Scientist: The target is a DUF6883 domain-containing protein from the Terrabacteria group: MNAPARLEFPIAKAQYLFSSAAEAGVGGDKQKFWREVMGFESPEAIRDAIIAQISLELLQPVGQNDYGERYQAIILVTGRSGVSWQIRTGWIVLFGEDIARFVTAFPQRFGRQQ

The starting design is a 66-residue minibinder: SAEAAYEAMQELALRTLMRLHFLLKAGEIDRAERVNNEFVALLERLGYEGYRQRNIANFRALKARQ

Modelled complex:
Amino acid sequence: MNAPARLEFPIAKAQYLFSSAAEAGVGGDKQKFWREVMGFESPEAIRDAIIAQISLELLQPVGQNDYGERYQAIILVTGRSGVSWQIRTGWIVLFGEDIARFVTAFPQRFGRQQ
Amino acid sequence: SAEAAYEAMQELALRTLMRLHFLLKAGEIDRAERVNNEFVALLERLGYEGYRQRNIANFRALKARQ
């Protein structure tokens, strides 16, 4: 019943990714990841790149918070630069809804191979 | 520990990608090649073949932009 039936990606969340790449608070060189290394030139470009790779079947539940069920998906995103990197995306399905709403994304670090 | 090594590798992988980009942008091509070769060798030694191939492709893409 709470399984999501569709995805939504508010542009404000992409604006945060695009702008926060220039702000301090996340380890060193990562602030320039979206705009310089991946080469995205707008928040819309980030959103479109993520939407192009995401699908409902990729969402894995990772627990609840006070507002809903959290999901994540790891997708391979290619920037305008031609660089490809795995991106961990976070989504929320608010209680009583069937929409997975984008929350945030960040570059996936290397992990153990499956 | 293995957990500490994986966390150090995670940080190194992303930092290396960023460093390669900025070295190439600064025209430090020989230095970028050396940094890339060292990291590729590390990935090979640790058995991260899929990630090793992606790193090679990413460096090629970064070089093509210059």

Where do they meet?

Colleague: Binder helix 1 lies across a helical stretch of the target, including K32, F33, E36 and V37, and reaches target W85, P107 and the loop around R109. Binder helix 3 meets target S81 through S84. All structures and binding effects here are computed, and would take experiments to confirm.

Scientist: Y51, on binder helix 3, rests against target F110. True or false: the Y51F variant is predicted to bind less tightly than the starting design.

Colleague: False; predicted binding is roughly equal, so Y51 stays. F51 has no lasting target contact, and binder Q10 also leaves F110, suggesting these contacts contribute little.

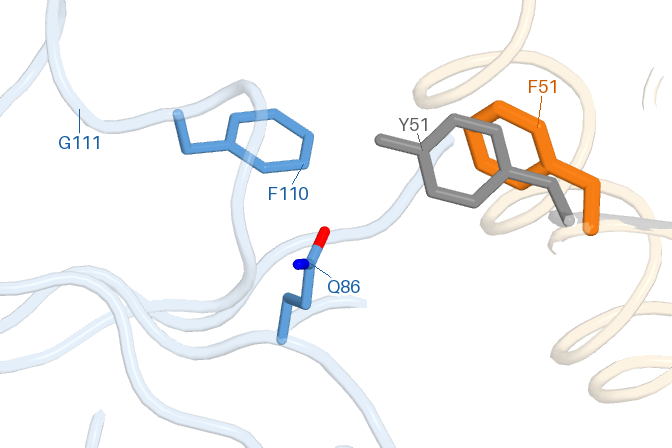
Y51F near target Q86, F110 and G111, with the old side chain gray, the new one orange and target residues blue. Only one of the repeated predictions is pictured each time, with dashes for its possible hydrogen bonds; the description keeps to bonds found in a majority of the models.

Scientist: Binder R54, on helix 3, grazes target L76, S84 and Q86. Does the binder attach better after R54K?

Colleague: No, it is predicted to attach less well, and R54 stays. The variant has no reliable pose, and arginine's light contacts don't explain the loss.

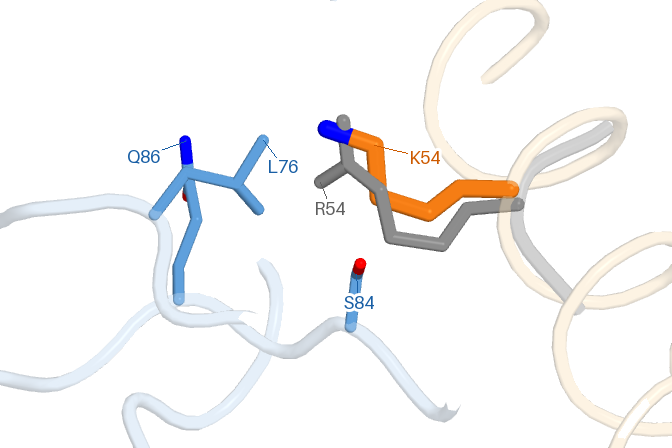
R54K beside target L76, S84 and Q86.

Scientist: Binder L14, on helix 1, touches target K30, W85 and P107. Is binding lower or higher after L14F?

Colleague: Much higher in the prediction, making this the parent sequence, the one further mutations build on. F14 meets target F33, W85, P107 and R109, though binder L17 loses target V83. The larger ring probably fills this aromatic patch better.

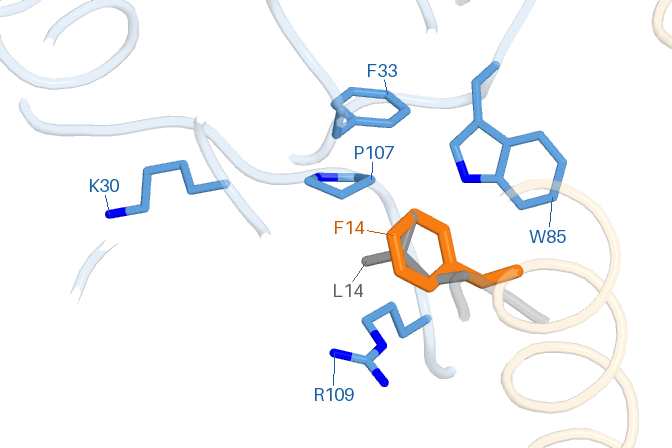
L14F among target K30, F33, W85, P107 and R109.

Scientist: Binder Q10, on helix 1, contacts target R109 and F110, while L62, on helix 3, contacts target V83. Claim: Q10N/L62F and the parent sequence bind about equally. True or false?

Colleague: False; predicted binding is far worse, so both are dropped. No dependable pose emerges. Asparagine may be too short or phenylalanine too bulky, but their effects can't be separated.

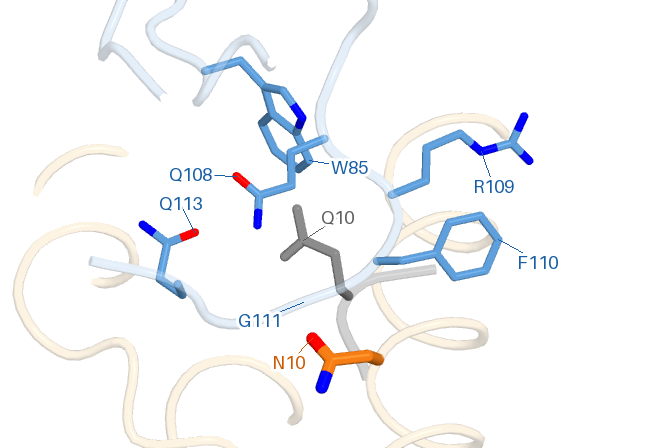
Q10N near target Q108, R109 and F110, with the variant laid onto the parent's pose.

Scientist: On binder helix 1, R15 has no stable target contact, and M18 lies against target K32, F33 and V37. Is binding gained or reduced with R15E/M18I?

Colleague: Reduced, as modelled, so neither is kept. E15 finds no steady partner either, and I18 only brushes V37. Branched isoleucine may lack methionine's reach, although the charge reversal could also matter.

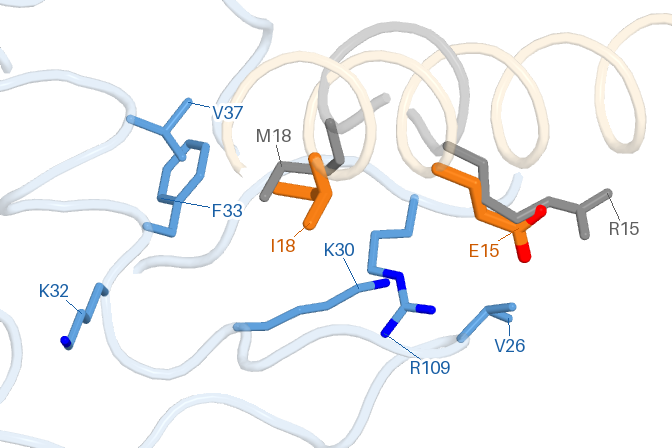
R15E/M18I with target K32, F33, V37 and R109.

Scientist: Binder N58, on helix 3, touches target V83 and hydrogen-bonds to the backbone of target S84. Would ordering N58M give me a better binder?

Colleague: No, a far worse one is predicted, and N58 stays. The variant can't be placed reliably. Methionine lacks asparagine's amide, so losing that hydrogen bond is a likely cause.

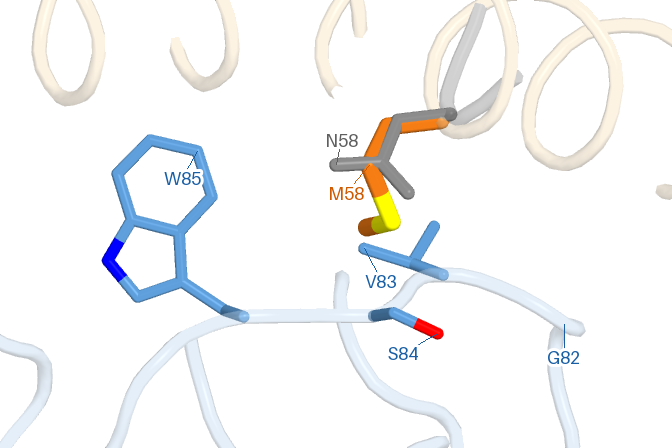
N58M near target V83 and S84, with the variant laid onto the parent's pose.

Scientist: Binder K25, on helix 1, forms a salt bridge with target E36. Binder R65, on helix 3, hydrogen-bonds to that glutamate's backbone and touches target S81. True or false: K25R/R65K binds less tightly than the parent sequence.

Colleague: False; computed binding is roughly equal, and the parent sequence stands. Both links to E36 survive, which may explain it. The S81 contact goes, R25 sits near the like charge of target K32, and binder A13 gains target W85.

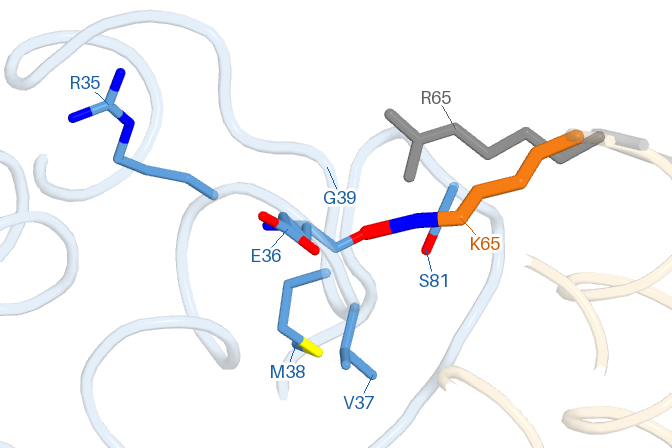
R65K near target E36, V37 and S81.

Scientist: Binder Q10 contacts target R109 and F110, and binder Y51 now touches target Q113. Can you say whether the binder attaches better after Q10R/Y51R?

Colleague: Yes, it is predicted to attach better, and both mutations enter the parent sequence. R10 lies along target Q108 and R109, while R51 skims target W85 and Q86. W85 also gains binder A13 and loses binder R54. Arginine's reach may suit the target loop, but neither mutation can be credited alone.

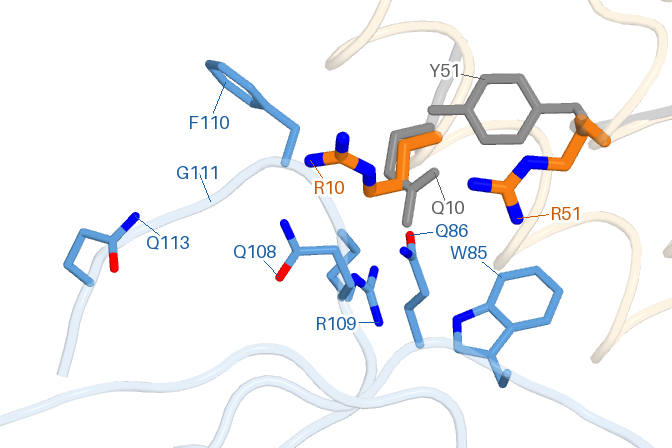
Q10R/Y51R with target W85, Q86, Q108, R109, F110 and Q113.

Scientist: Binder N58 still holds target V83 and the S84 backbone. Is binding lower or higher after N58K?

Colleague: Far lower by prediction, so N58 remains. Again there is no trustworthy pose. Both methionine and lysine are longer than asparagine, suggesting that this spot needs a short amide positioned for the backbone.

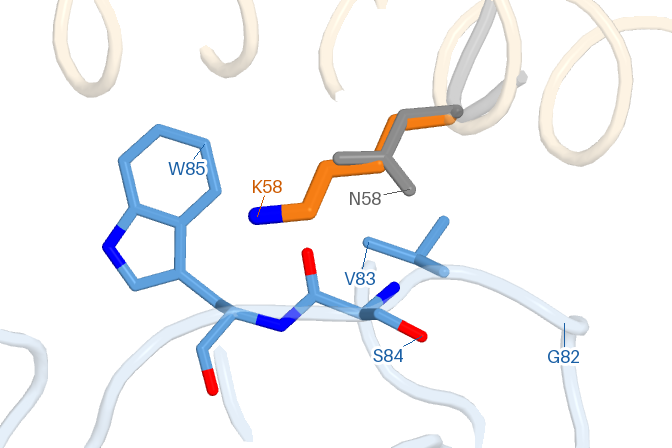
N58K near target V83 and S84, with the variant laid onto the parent's pose.

Scientist: Binder K25 still pairs with target E36. Claim: K25R alone and the parent sequence bind about equally. True or false?

Colleague: False; the variant is expected to bind worse, so K25 stays. R25 hardly reaches E36, and binder R65 loses its hydrogen bond there. Those losses may explain it, but the earlier double mutation kept both links, so arginine's effect seems to depend on the surrounding sequence.

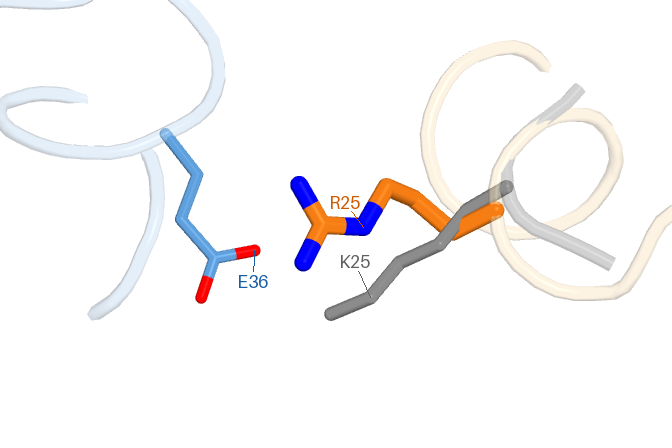
K25R beside target E36.

Scientist: Binder E7, on helix 1, lightly touches target R109. Is binding gained or reduced with E7R?

Colleague: Neither; predicted binding is essentially unchanged, and E7 stays. R7 brushes target F110, and binder L17 picks up target F33. The position is probably too peripheral for its charge to matter much.

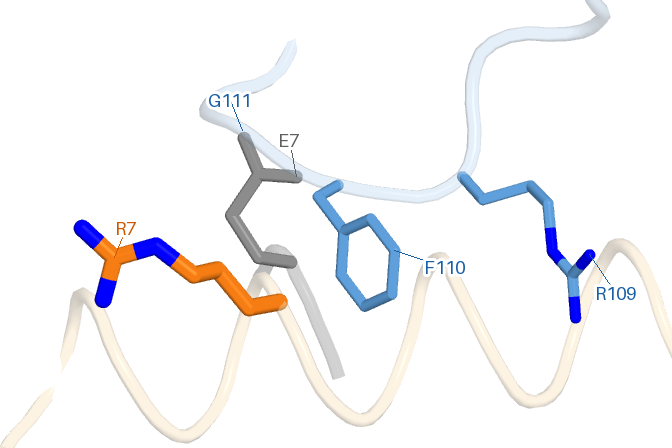
E7R near target R109, F110 and G111.

Scientist: Binder F14 sits against target F33, W85, P107 and R109. Would ordering F14L give me a better binder than I have now?

Colleague: No, a far worse binder is predicted, so F14 stays. Leucine keeps F33, W85 and P107 but loses R109, and the pose shifts. This supports the idea that the ring's size and flat face seat the binder.

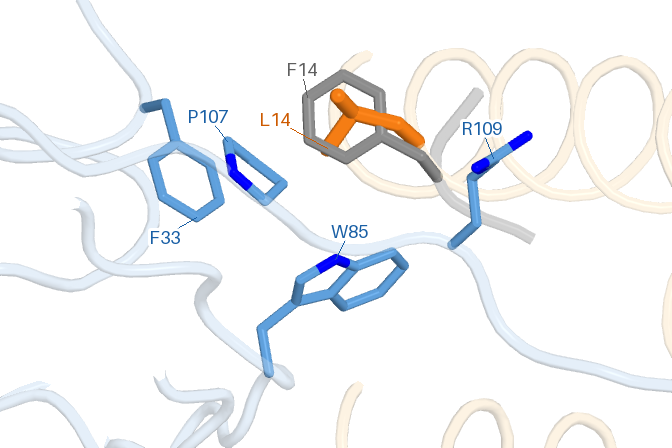
F14L among target F33, W85, P107 and R109.

Scientist: Binder A61, on helix 3, rests on target G82. True or false: the A61I variant binds less tightly than the parent sequence.

Colleague: True, far less tightly as modelled, and A61 stays. I61 touches target G82 and V83, binder L17 gains target F33, and binder R65 hydrogen-bonds to the target V37 backbone. These added contacts don't explain the loss; perhaps the bulk hinders a close approach to the glycine.

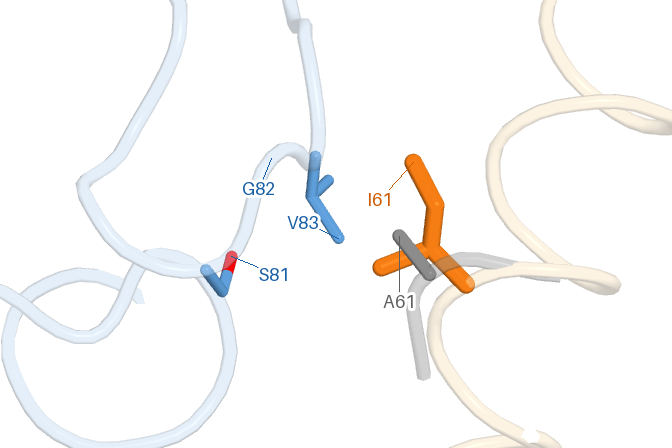
A61I beside target S81, G82 and V83.

Scientist: On the same binder helix, I56 has no persistent target contact, while A61 meets target G82. Does the binder attach better after I56V/A61K?

Colleague: No, it is predicted to attach far less well, and neither is kept. K61 still touches G82, and binder L17 gains target F33. Target R109 loses binder F14, pairs with binder E7 and lies near the like charge of binder R10. Excess bulk at 61 would fit both variants there, though I56V may contribute.

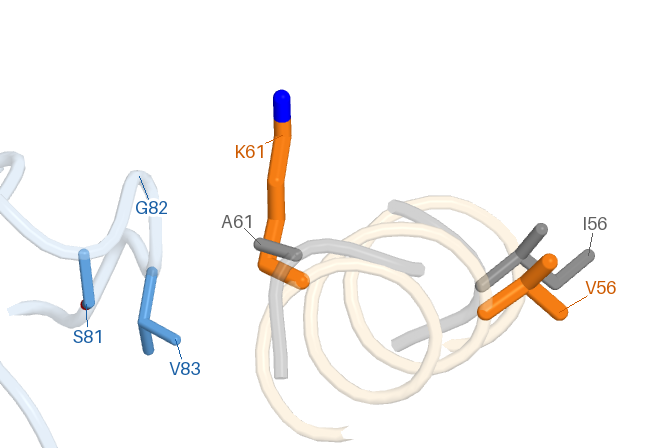
I56V/A61K with target S81, G82 and V83.

Scientist: Binder F22, on helix 1, leans on target K32. Is binding lower or higher after F22D?

Colleague: Higher in the prediction, so D22 joins the parent sequence. It forms a salt bridge with K32, which now also touches binder H21. A carboxylate probably suits this lysine better than a nonpolar ring does.

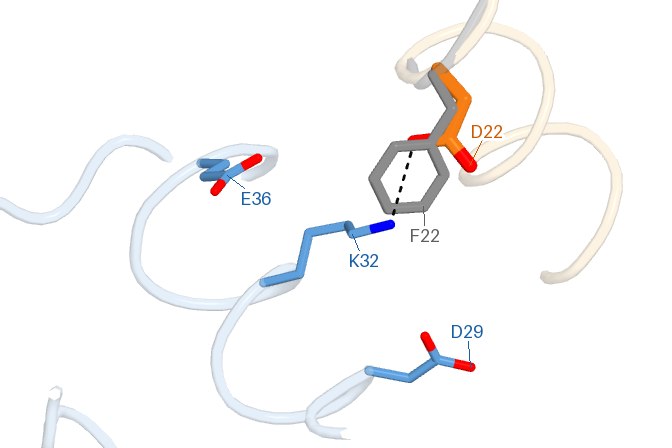
F22D near target D29, K32 and E36.

Scientist: Binder E7 now rests against target G111. Claim: the E7K variant and the parent sequence bind about equally. True or false?

Colleague: True, about equally as computed, so E7 stays. K7 keeps G111, but binder E3 loses target R112, and binder R10 and R65 lose hydrogen bonds to the backbones of target G111 and E36, respectively. Despite those losses, position 7 again seems to tolerate either charge.

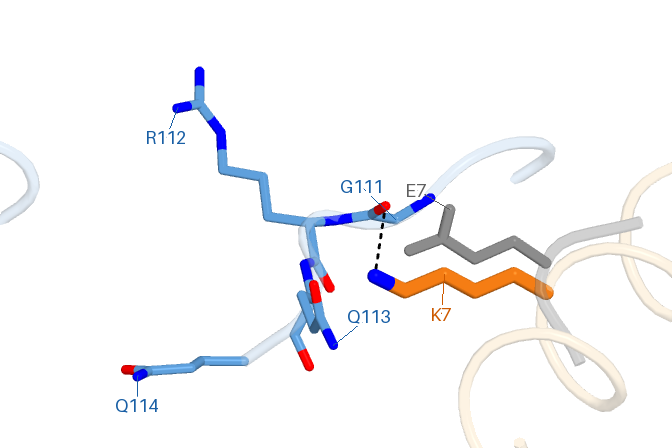
E7K near target G111, R112 and Q113.

Scientist: Which design comes out best overall?

Colleague: The one carrying Q10R/L14F/F22D/Y51R, predicted to bind far better than the start, with a confidently modelled interface: SAEAAYEAMRELAFRTLMRLHDLLKAGEIDRAERVNNEFVALLERLGYEGRRQRNIANFRALKARQ

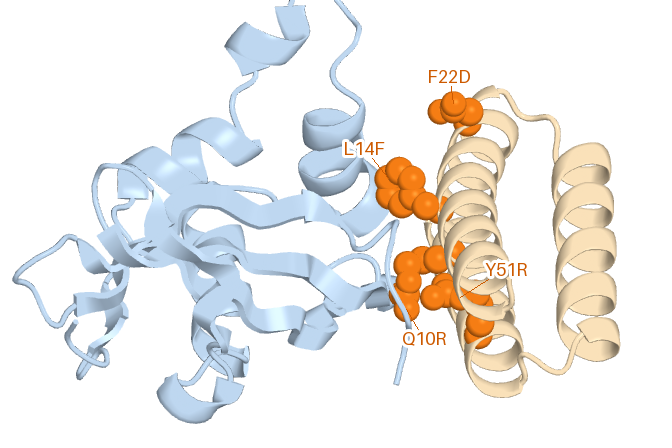
The final complex, with the target pale blue, the binder pale orange and the Q10R/L14F/F22D/Y51R side chains as orange spheres.

Scientist: What does this target want from a binder?

Colleague: On binder helix 1, the predictions favor a nonpolar center: an aromatic ring at 14 against target F33, W85 and P107, flanked by binder L17 and M18. Beside it they favor complementary charges, with binder D22 facing target K32 and binder K25 facing target E36. Arginines at binder 10 and 51 are favored as a pair, and in the final model both reach the target loop spanning Q108 to Q113.

On helix 3, they favor N58 for its hydrogen bond to the target S84 backbone, a small alanine at 61 against target G82, and arginine over lysine at 54. Binder position 7 accepts either charge. The predictions argue most strongly against leucine at 14, long side chains at 58 and bulk at 61.